Side-chain variants of an antibody Fv against a cystatin domain-containing protein

The target was a cystatin domain-containing protein from Burkholderiaceae, with the sequence: MKRALFALALAAPGVCVAKLPAGLPCPSWPTNIAEVALKNAKIVDIADLDESKTQAQPIAIQQIGKDLYRQVYSITFHSKSGKTFHVITVNNASSEECSMSDVTVYQASKIPE

The starting Fv, with heavy (H:) and light (L:) chains each numbered sequentially, was: VH: EVQLVQSGAEVKKPGESLKISCKGSGYTFTYHKIGWVRQMPGKGLEWMGDILPELDFATYSEKFKVQVTISADKSISTAYLQWSSLKASDTAMYYCARIKPPRDSLGKYYLDYWGQGTLVTVSS VL: DIVMTQTPLSLSVTPGQPASISCRSSQSLVDSNGNNYLHWYLQKPGQSPQLLIYKASNRFSGVPDRFSGSGSGTDFTLKISRVEAEDVGVYYCSQGSTRLTTFGQGTKVEIK

Here is the predicted structure of the unmutated complex.
Amino acid sequence: MKRALFALALAAPGVCVAKLPAGLPCPSWPTNIAEVALKNAKIVDIADLDESKTQAQPIAIQQIGKDLYRQVYSITFHSKSGKTFHVITVNNASSEECSMSDVTVYQASKIPE
Amino acid sequence: EVQLVQSGAEVKKPGESLKISCKGSGYTFTYHKIGWVRQMPGKGLEWMGDILPELDFATYSEKFKVQVTISADKSISTAYLQWSSLKASDTAMYYCARIKPPRDSLGKYYLDYWGQGTLVTVSS
Amino acid sequence: DIVMTQTPLSLSVTPGQPASISCRSSQSLVDSNGNNYLHWYLQKPGQSPQLLIYKASNRFSGVPDRFSGSGSGTDFTLKISRVEAEDVGVYYCSQGSTRLTTFGQGTKVEIK
Repeated sequence: MKRALFALALAAPGVCVAKLPAGLPCPSWPTNIAEVALKNAKIVDIADLDESKTQAQPIAIQQIGKDLYRQVYSITFHSKSGKTFHVITVNNASSEECSMSDVTVYQASKIPE
Repeated sequence: EVQLVQSGAEVKKPGESLKISCKGSGYTFTYHKIGWVRQMPGKGLEWMGDILPELDFATYSEKFKVQVTISADKSISTAYLQWSSLKASDTAMYYCARIKPPRDSLGKYYLDYWGQGTLVTVSS
Repeated sequence: DIVMTQTPLSLSVTPGQPASISCRSSQSLVDSNGNNYLHWYLQKPGQSPQLLIYKASNRFSGVPDRFSGSGSGTDFTLKISRVEAEDVGVYYCSQGSTRLTTFGQGTKVEIK
């Protein structure tokens, strides 16, 4: 019986997920796309990012088909000057591939008063 | 099945331009990067750079940064390596390869499928 | 830049005997989860390179189980338990990242 499993991912390392195949959720592709998206939007040059500080935390994952999952990541990039850049990504992945769809990238910012 | 098919061998003179191609099939072209690797006669493998076709983003190794242009046309699933003015020292075999990130990594890549190579000979 | 150093650079093996190739990186390739981002490729005579091992120890699809990879951090080994004639060629270790991919010098394996 196929089950749609929705996992509420609250924070790494405290992500609470339903039982998933190994390798899910998968941060690699959405993080790589988001980095380039920020550069193309002229928000930050990739050369100015400190990749050792990049944080990718799963916040949701949902089974949407046979071995097909929609995943949502909260990703924080850090500039070498100490600035931070927050994005939310949505894409699909499988137990075999991290890149099963386009990656939608949303820039996250503090809501103004 | 994933395939990368490269354009045919080239014989050129110094100073001429050249654009070689790498066509991907058997997968969604924009879901992977494509890299270029040089192998000079009798030598090892050298990384030249790559392209992320979905976002038109090319990266170059420092050695090749001003020597070549890497581009792609995602509408025909094709990546390109281009010289504006060839030198005799550009004589080499050139491979394209599909780049895959390990699923659990940030900023890491390996090369899972390779093209057949394009031999470029530059001589007077 | 990350320098990849292979030893030996040439290896002559009697068919059916084991072979071992070492690769040393100038920087650690292990992440905090214990994953090692070191890969092995084989270029057979007259052919393009092909992926053998990814992430230090994972055999790529269709790679015979006589090939195995091991190691962690900066020191890695590719082993062939019994060398066959079809295993001749040049073996390369490699690391790849968003910034740069580098290859070892290659190890030529021949049948003697």

All structures were predicted and all effects were derived by comparing the modelled interfaces, so nothing was measured.

The first candidate carried H:Y31→L in CDR-H1, where the tyrosine lay against target S99, M100 and S101 and made a backbone hydrogen bond to S99. It was a poorer predicted binder than the starting design, which remained the current lead. The leucine kept these contacts and also reached target W29, so the contacts did not explain the decline.

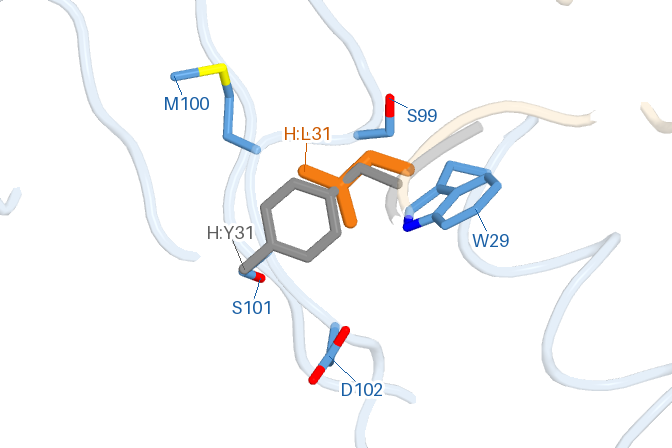
H:Y31→L beside target W29 and S99 to D102, with the old side chain in gray, the new one in orange and target residues in blue. Here and below, any dashes link polar atoms that lie close in one sampled model; only those that persist from model to model count as bonds in the text.

In CDR-H2, H:F57→L replaced a phenylalanine that rested on target V36, K39 and I46. This candidate was far inferior by the score. The leucine could not be placed with confidence, so its contacts were unknown, but the patch may have needed the broad face of an aromatic ring.

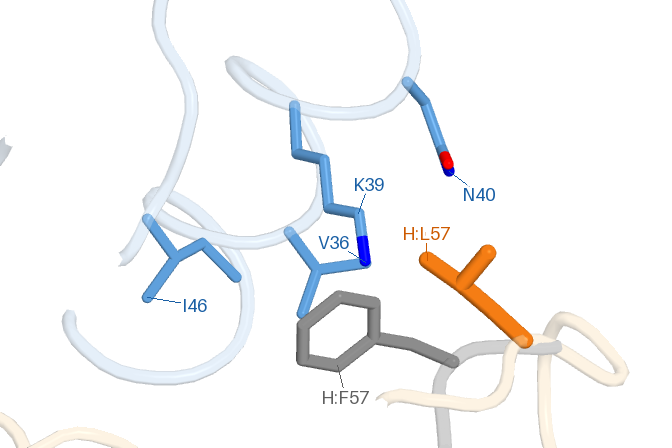
H:F57→L with target V36, K39, N40 and I46.

In the same loop, H:L55→Q altered a leucine that touched I33 and V36 on a target helix and formed a backbone hydrogen bond to target N40. The change was predicted to diminish binding. Glutamine retained only the V36 contact, while elsewhere H:Y109 settled against target N32 and H:R103 drew away from target G23. A polar amide probably covered this hydrophobic helix face less well than leucine.

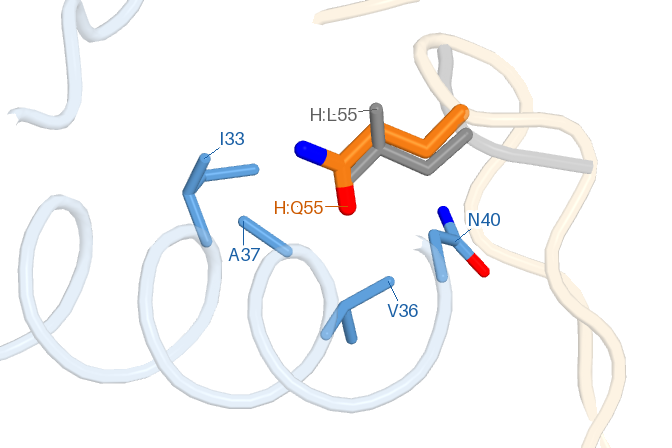
H:L55→Q with target I33, V36, A37 and N40.

The change H:F57→Y added a hydroxyl to the ring that lay on target V36, K39 and I46. The resulting candidate was a better predicted binder and became the current lead. Tyrosine touched the same three residues, which, beside the leucine result, suggested a preference for an aromatic ring. No new hydrogen bond appeared, leaving the advantage of the hydroxyl unexplained.

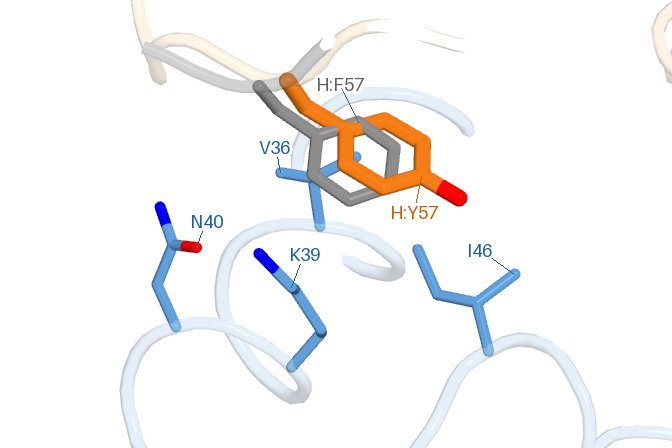
H:F57→Y beside target V36, K39, N40 and I46.

On this background, H:L52→D replaced a CDR-H2 leucine in contact with target W29, I33 and V36. It was predicted to destabilize the complex greatly. The model gave no reliable placement for the aspartate. A likely cause of the decline was the cost of stripping water from a carboxylate among three hydrophobic side chains that could not balance its charge.

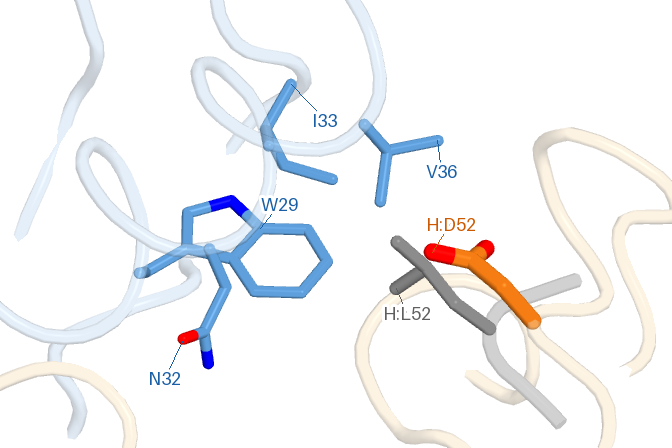
H:L52→D with target W29, N32, I33 and V36.

In CDR-H3, H:R103→L exchanged an arginine that touched target C26, S95 and E96 and donated hydrogen bonds to the backbone of the latter two. This candidate was superior by the score and took over as the current lead. Leucine gave up those bonds but nestled among target G23, C26, E96, E97 and C98, and L:R99 gained a close contact with target E51. Despite their acidic residues, these target loops seemed better served by compact nonpolar packing than by a long, flexible cation.

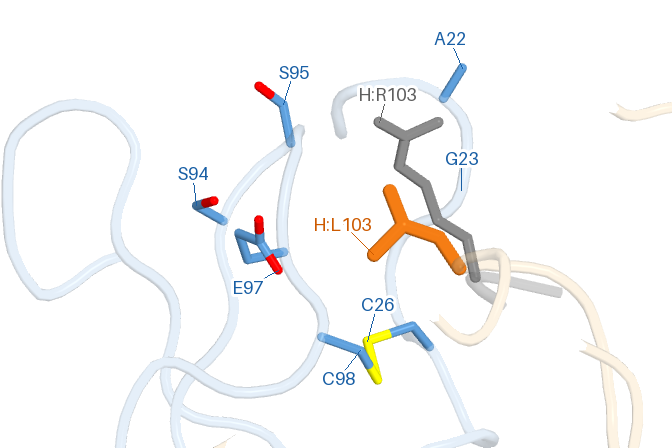
H:R103→L among target G23, C26, S94, S95, E97 and C98.

The next candidate bore H:K33→Y in CDR-H1, where the lysine leaned on target W29. It was a much poorer predicted binder. The tyrosine lay against target N32 instead. Although H:Y31 gained contacts with target W29 and D102, H:L55 lost target A37, H:L106 lost target A56, and L:T98 lost its hydrogen bond to target E51. Such scattered shifts suggested that the bulky ring had disturbed the seating of the Fv.

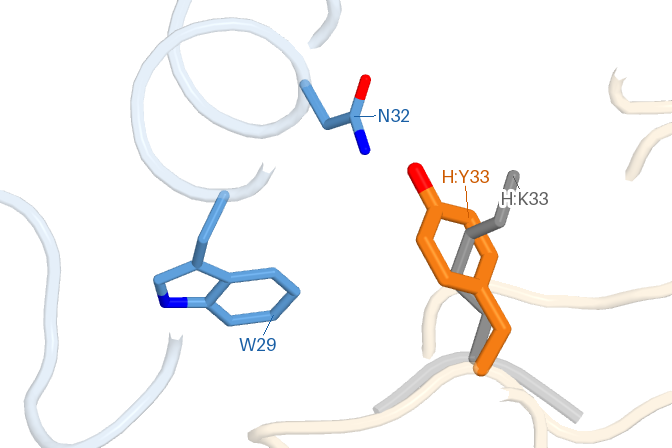
H:K33→Y with target W29 and N32.

With H:K33→Q, the same lysine on target W29 gave way to a neutral amide. The change was predicted to boost binding and was carried forward, so the current lead now held H:F57→Y + H:R103→L + H:K33→Q. Glutamine formed a hydrogen bond to target N32. In addition, H:R98 gained a salt bridge with target E97, H:Y109 bonded to the backbone of target S28, and H:E54 met target I33. Against this, H:L106 left target A56, and hydrogen bonds were lost from L:T98 to target E51 and from L:R99 to the backbone of target I46. Glutamine plausibly gave N32 a polar partner without the charge of lysine or the bulk of tyrosine.

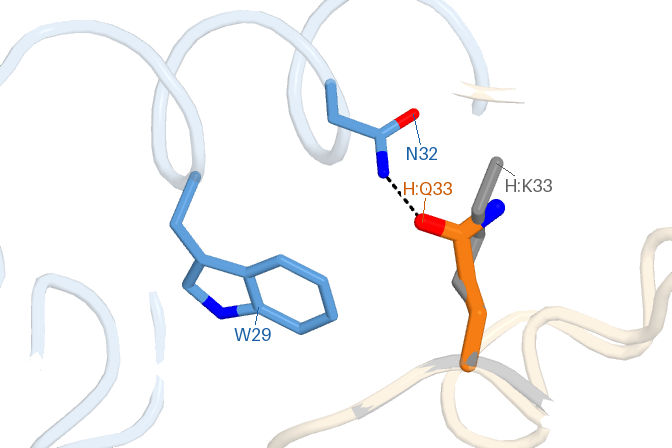
H:K33→Q beside target W29 and N32.

The change H:Y31→N removed a tyrosine that still lay along target S99 to S101, with its backbone bond to S99, and now also bonded to the backbone of target D102. The candidate was about level with the current lead by the score and was not adopted. Asparagine touched only S99, keeping the existing bond and adding another to that residue's backbone. The extra bond may have offset the lost contacts.

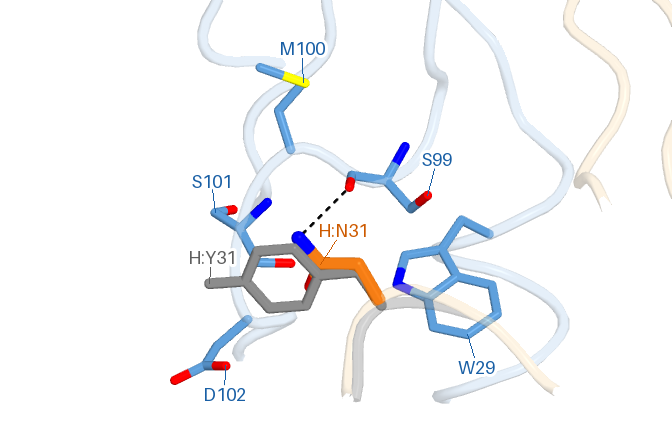
H:Y31→N with target W29 and S99 to D102.

Another candidate, H:Y31→V, put a β-branched residue in place of the tyrosine spanning target S99 to D102. It was inferior by the score. Valine kept S99, S101 and the backbone bond and reached target W29, but it lost M100 and D102, and H:E54 parted from target I33. It perhaps covered too little of the loop while lacking the compensating bond of asparagine.

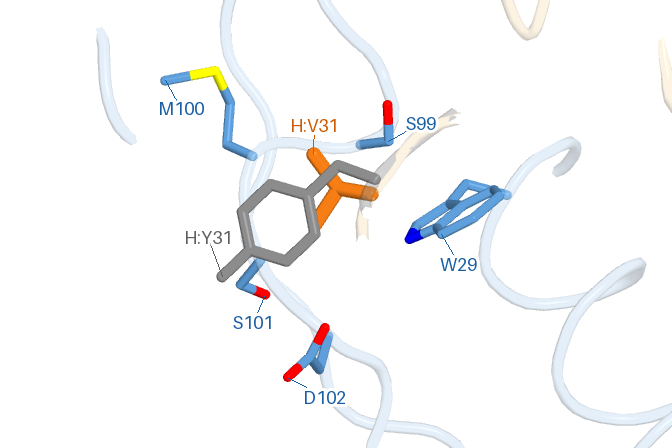
H:Y31→V beside target W29 and S99 to D102.

In CDR-H3, H:P101→I replaced a proline that sat against target W29. The change was predicted to destabilize the complex. Isoleucine touched both target S28 and W29, yet H:P102 no longer rested on S28, H:Y109 lost its bond to the S28 backbone, and H:L106 lost target T54. The rigid proline had probably held the loop in a shape that positioned these neighbours.

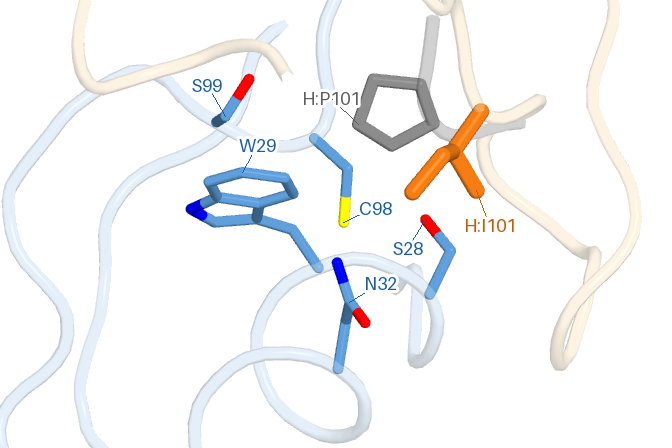
H:P101→I with target S28, W29, N32, C98 and S99.

H:Y31→L was then made in the current lead, where the tyrosine contacted target S99 to D102. Predicted binding was essentially unchanged, and the tyrosine was retained. Leucine preserved the backbone bond and the contacts with S99, M100 and S101, but not the bond to D102, while H:E54 and H:L55 lost target I33 and A37, respectively. Since the same change had fared worse in the starting design, its cost apparently depended on the surrounding residues, in a way the contacts did not reveal.

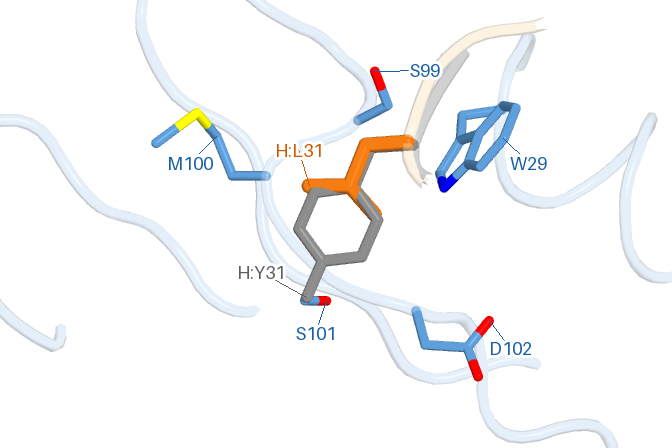
H:Y31→L with target W29 and S99 to D102.

At the adjacent position, H:H32→E replaced a histidine that only grazed target W29, E97 and S99. The change was predicted to diminish binding sharply. Glutamate made a hydrogen bond to S99 but brought a negative charge close to E97, whose salt bridge with H:R98 disappeared. Repulsion and the lost ion pair likely outweighed the new bond.

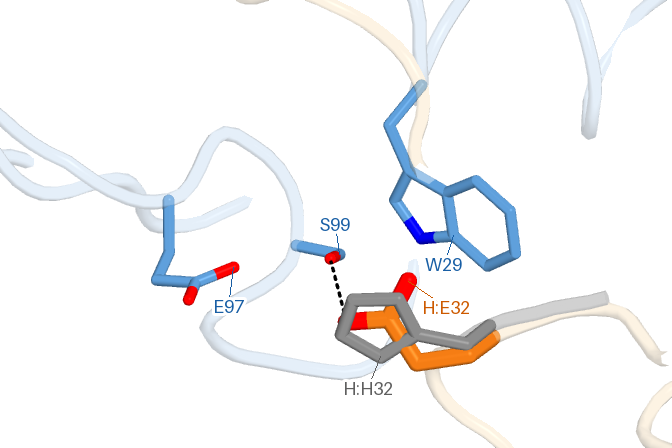
H:H32→E beside target W29, E97 and S99.

The change H:L103→R restored arginine where leucine lay among target G23, C26 and E96 to C98. This candidate was a far poorer predicted binder. Arginine bonded to the backbone of target G23, S94 and E96 but rested only on C26. The salt bridge from H:R98 to target E97 was lost, as were the contacts of H:E54 with target I33 and H:L55 with target A37. The result supported the inference that close packing mattered more here than hydrogen bonding.

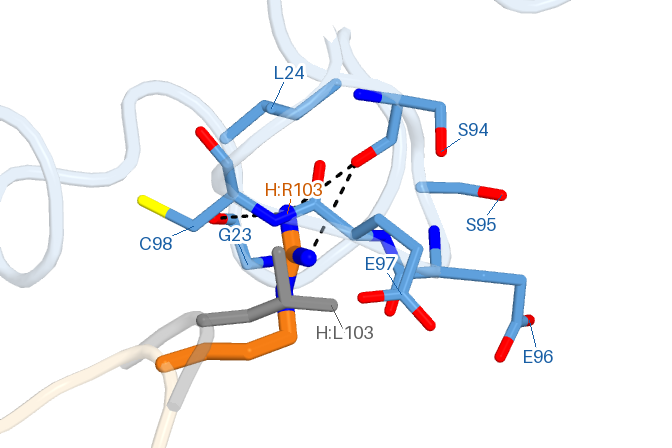
H:L103→R among target G23, L24 and S94 to C98.

The best design overall carried H:K33→Q + H:F57→Y + H:R103→L. It was a far better predicted binder than the starting Fv, and its interface was modelled with confidence. Its sequence was: VH: EVQLVQSGAEVKKPGESLKISCKGSGYTFTYHQIGWVRQMPGKGLEWMGDILPELDYATYSEKFKVQVTISADKSISTAYLQWSSLKASDTAMYYCARIKPPLDSLGKYYLDYWGQGTLVTVSS VL: DIVMTQTPLSLSVTPGQPASISCRSSQSLVDSNGNNYLHWYLQKPGQSPQLLIYKASNRFSGVPDRFSGSGSGTDFTLKISRVEAEDVGVYYCSQGSTRLTTFGQGTKVEIK

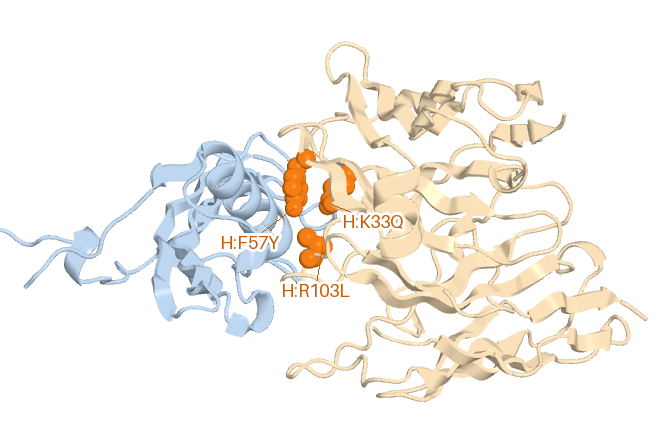
The whole final complex, with the target in pale blue, the binder in pale orange and the side chains that differ from the start as orange spheres.

Taken together, the predictions favored an interface carried mainly by the heavy chain. The helical target surface formed by W29, I33, V36, K39 and I46 was best matched by hydrophobic leucines at H:52 and H:55 and an aromatic ring, preferably tyrosine, at H:57. Target N32 was best paired with a neutral amide at H:33, and the loops around target C26 and C98 with leucine at H:103, while proline was preferred at H:101 against W29. Position H:31 was more tolerant, as asparagine and leucine roughly matched tyrosine in the best design, although valine did not. The final model also placed H:R98 and H:K100 in salt bridges with target E97, and L:R99 with target E35 and E51, but these positions were not varied. The predictions disfavored polar or charged residues against the hydrophobic helix face, loss of the ring at H:57, a bulky aromatic at H:33, arginine at H:103, and an acidic residue at H:32 beside target E97.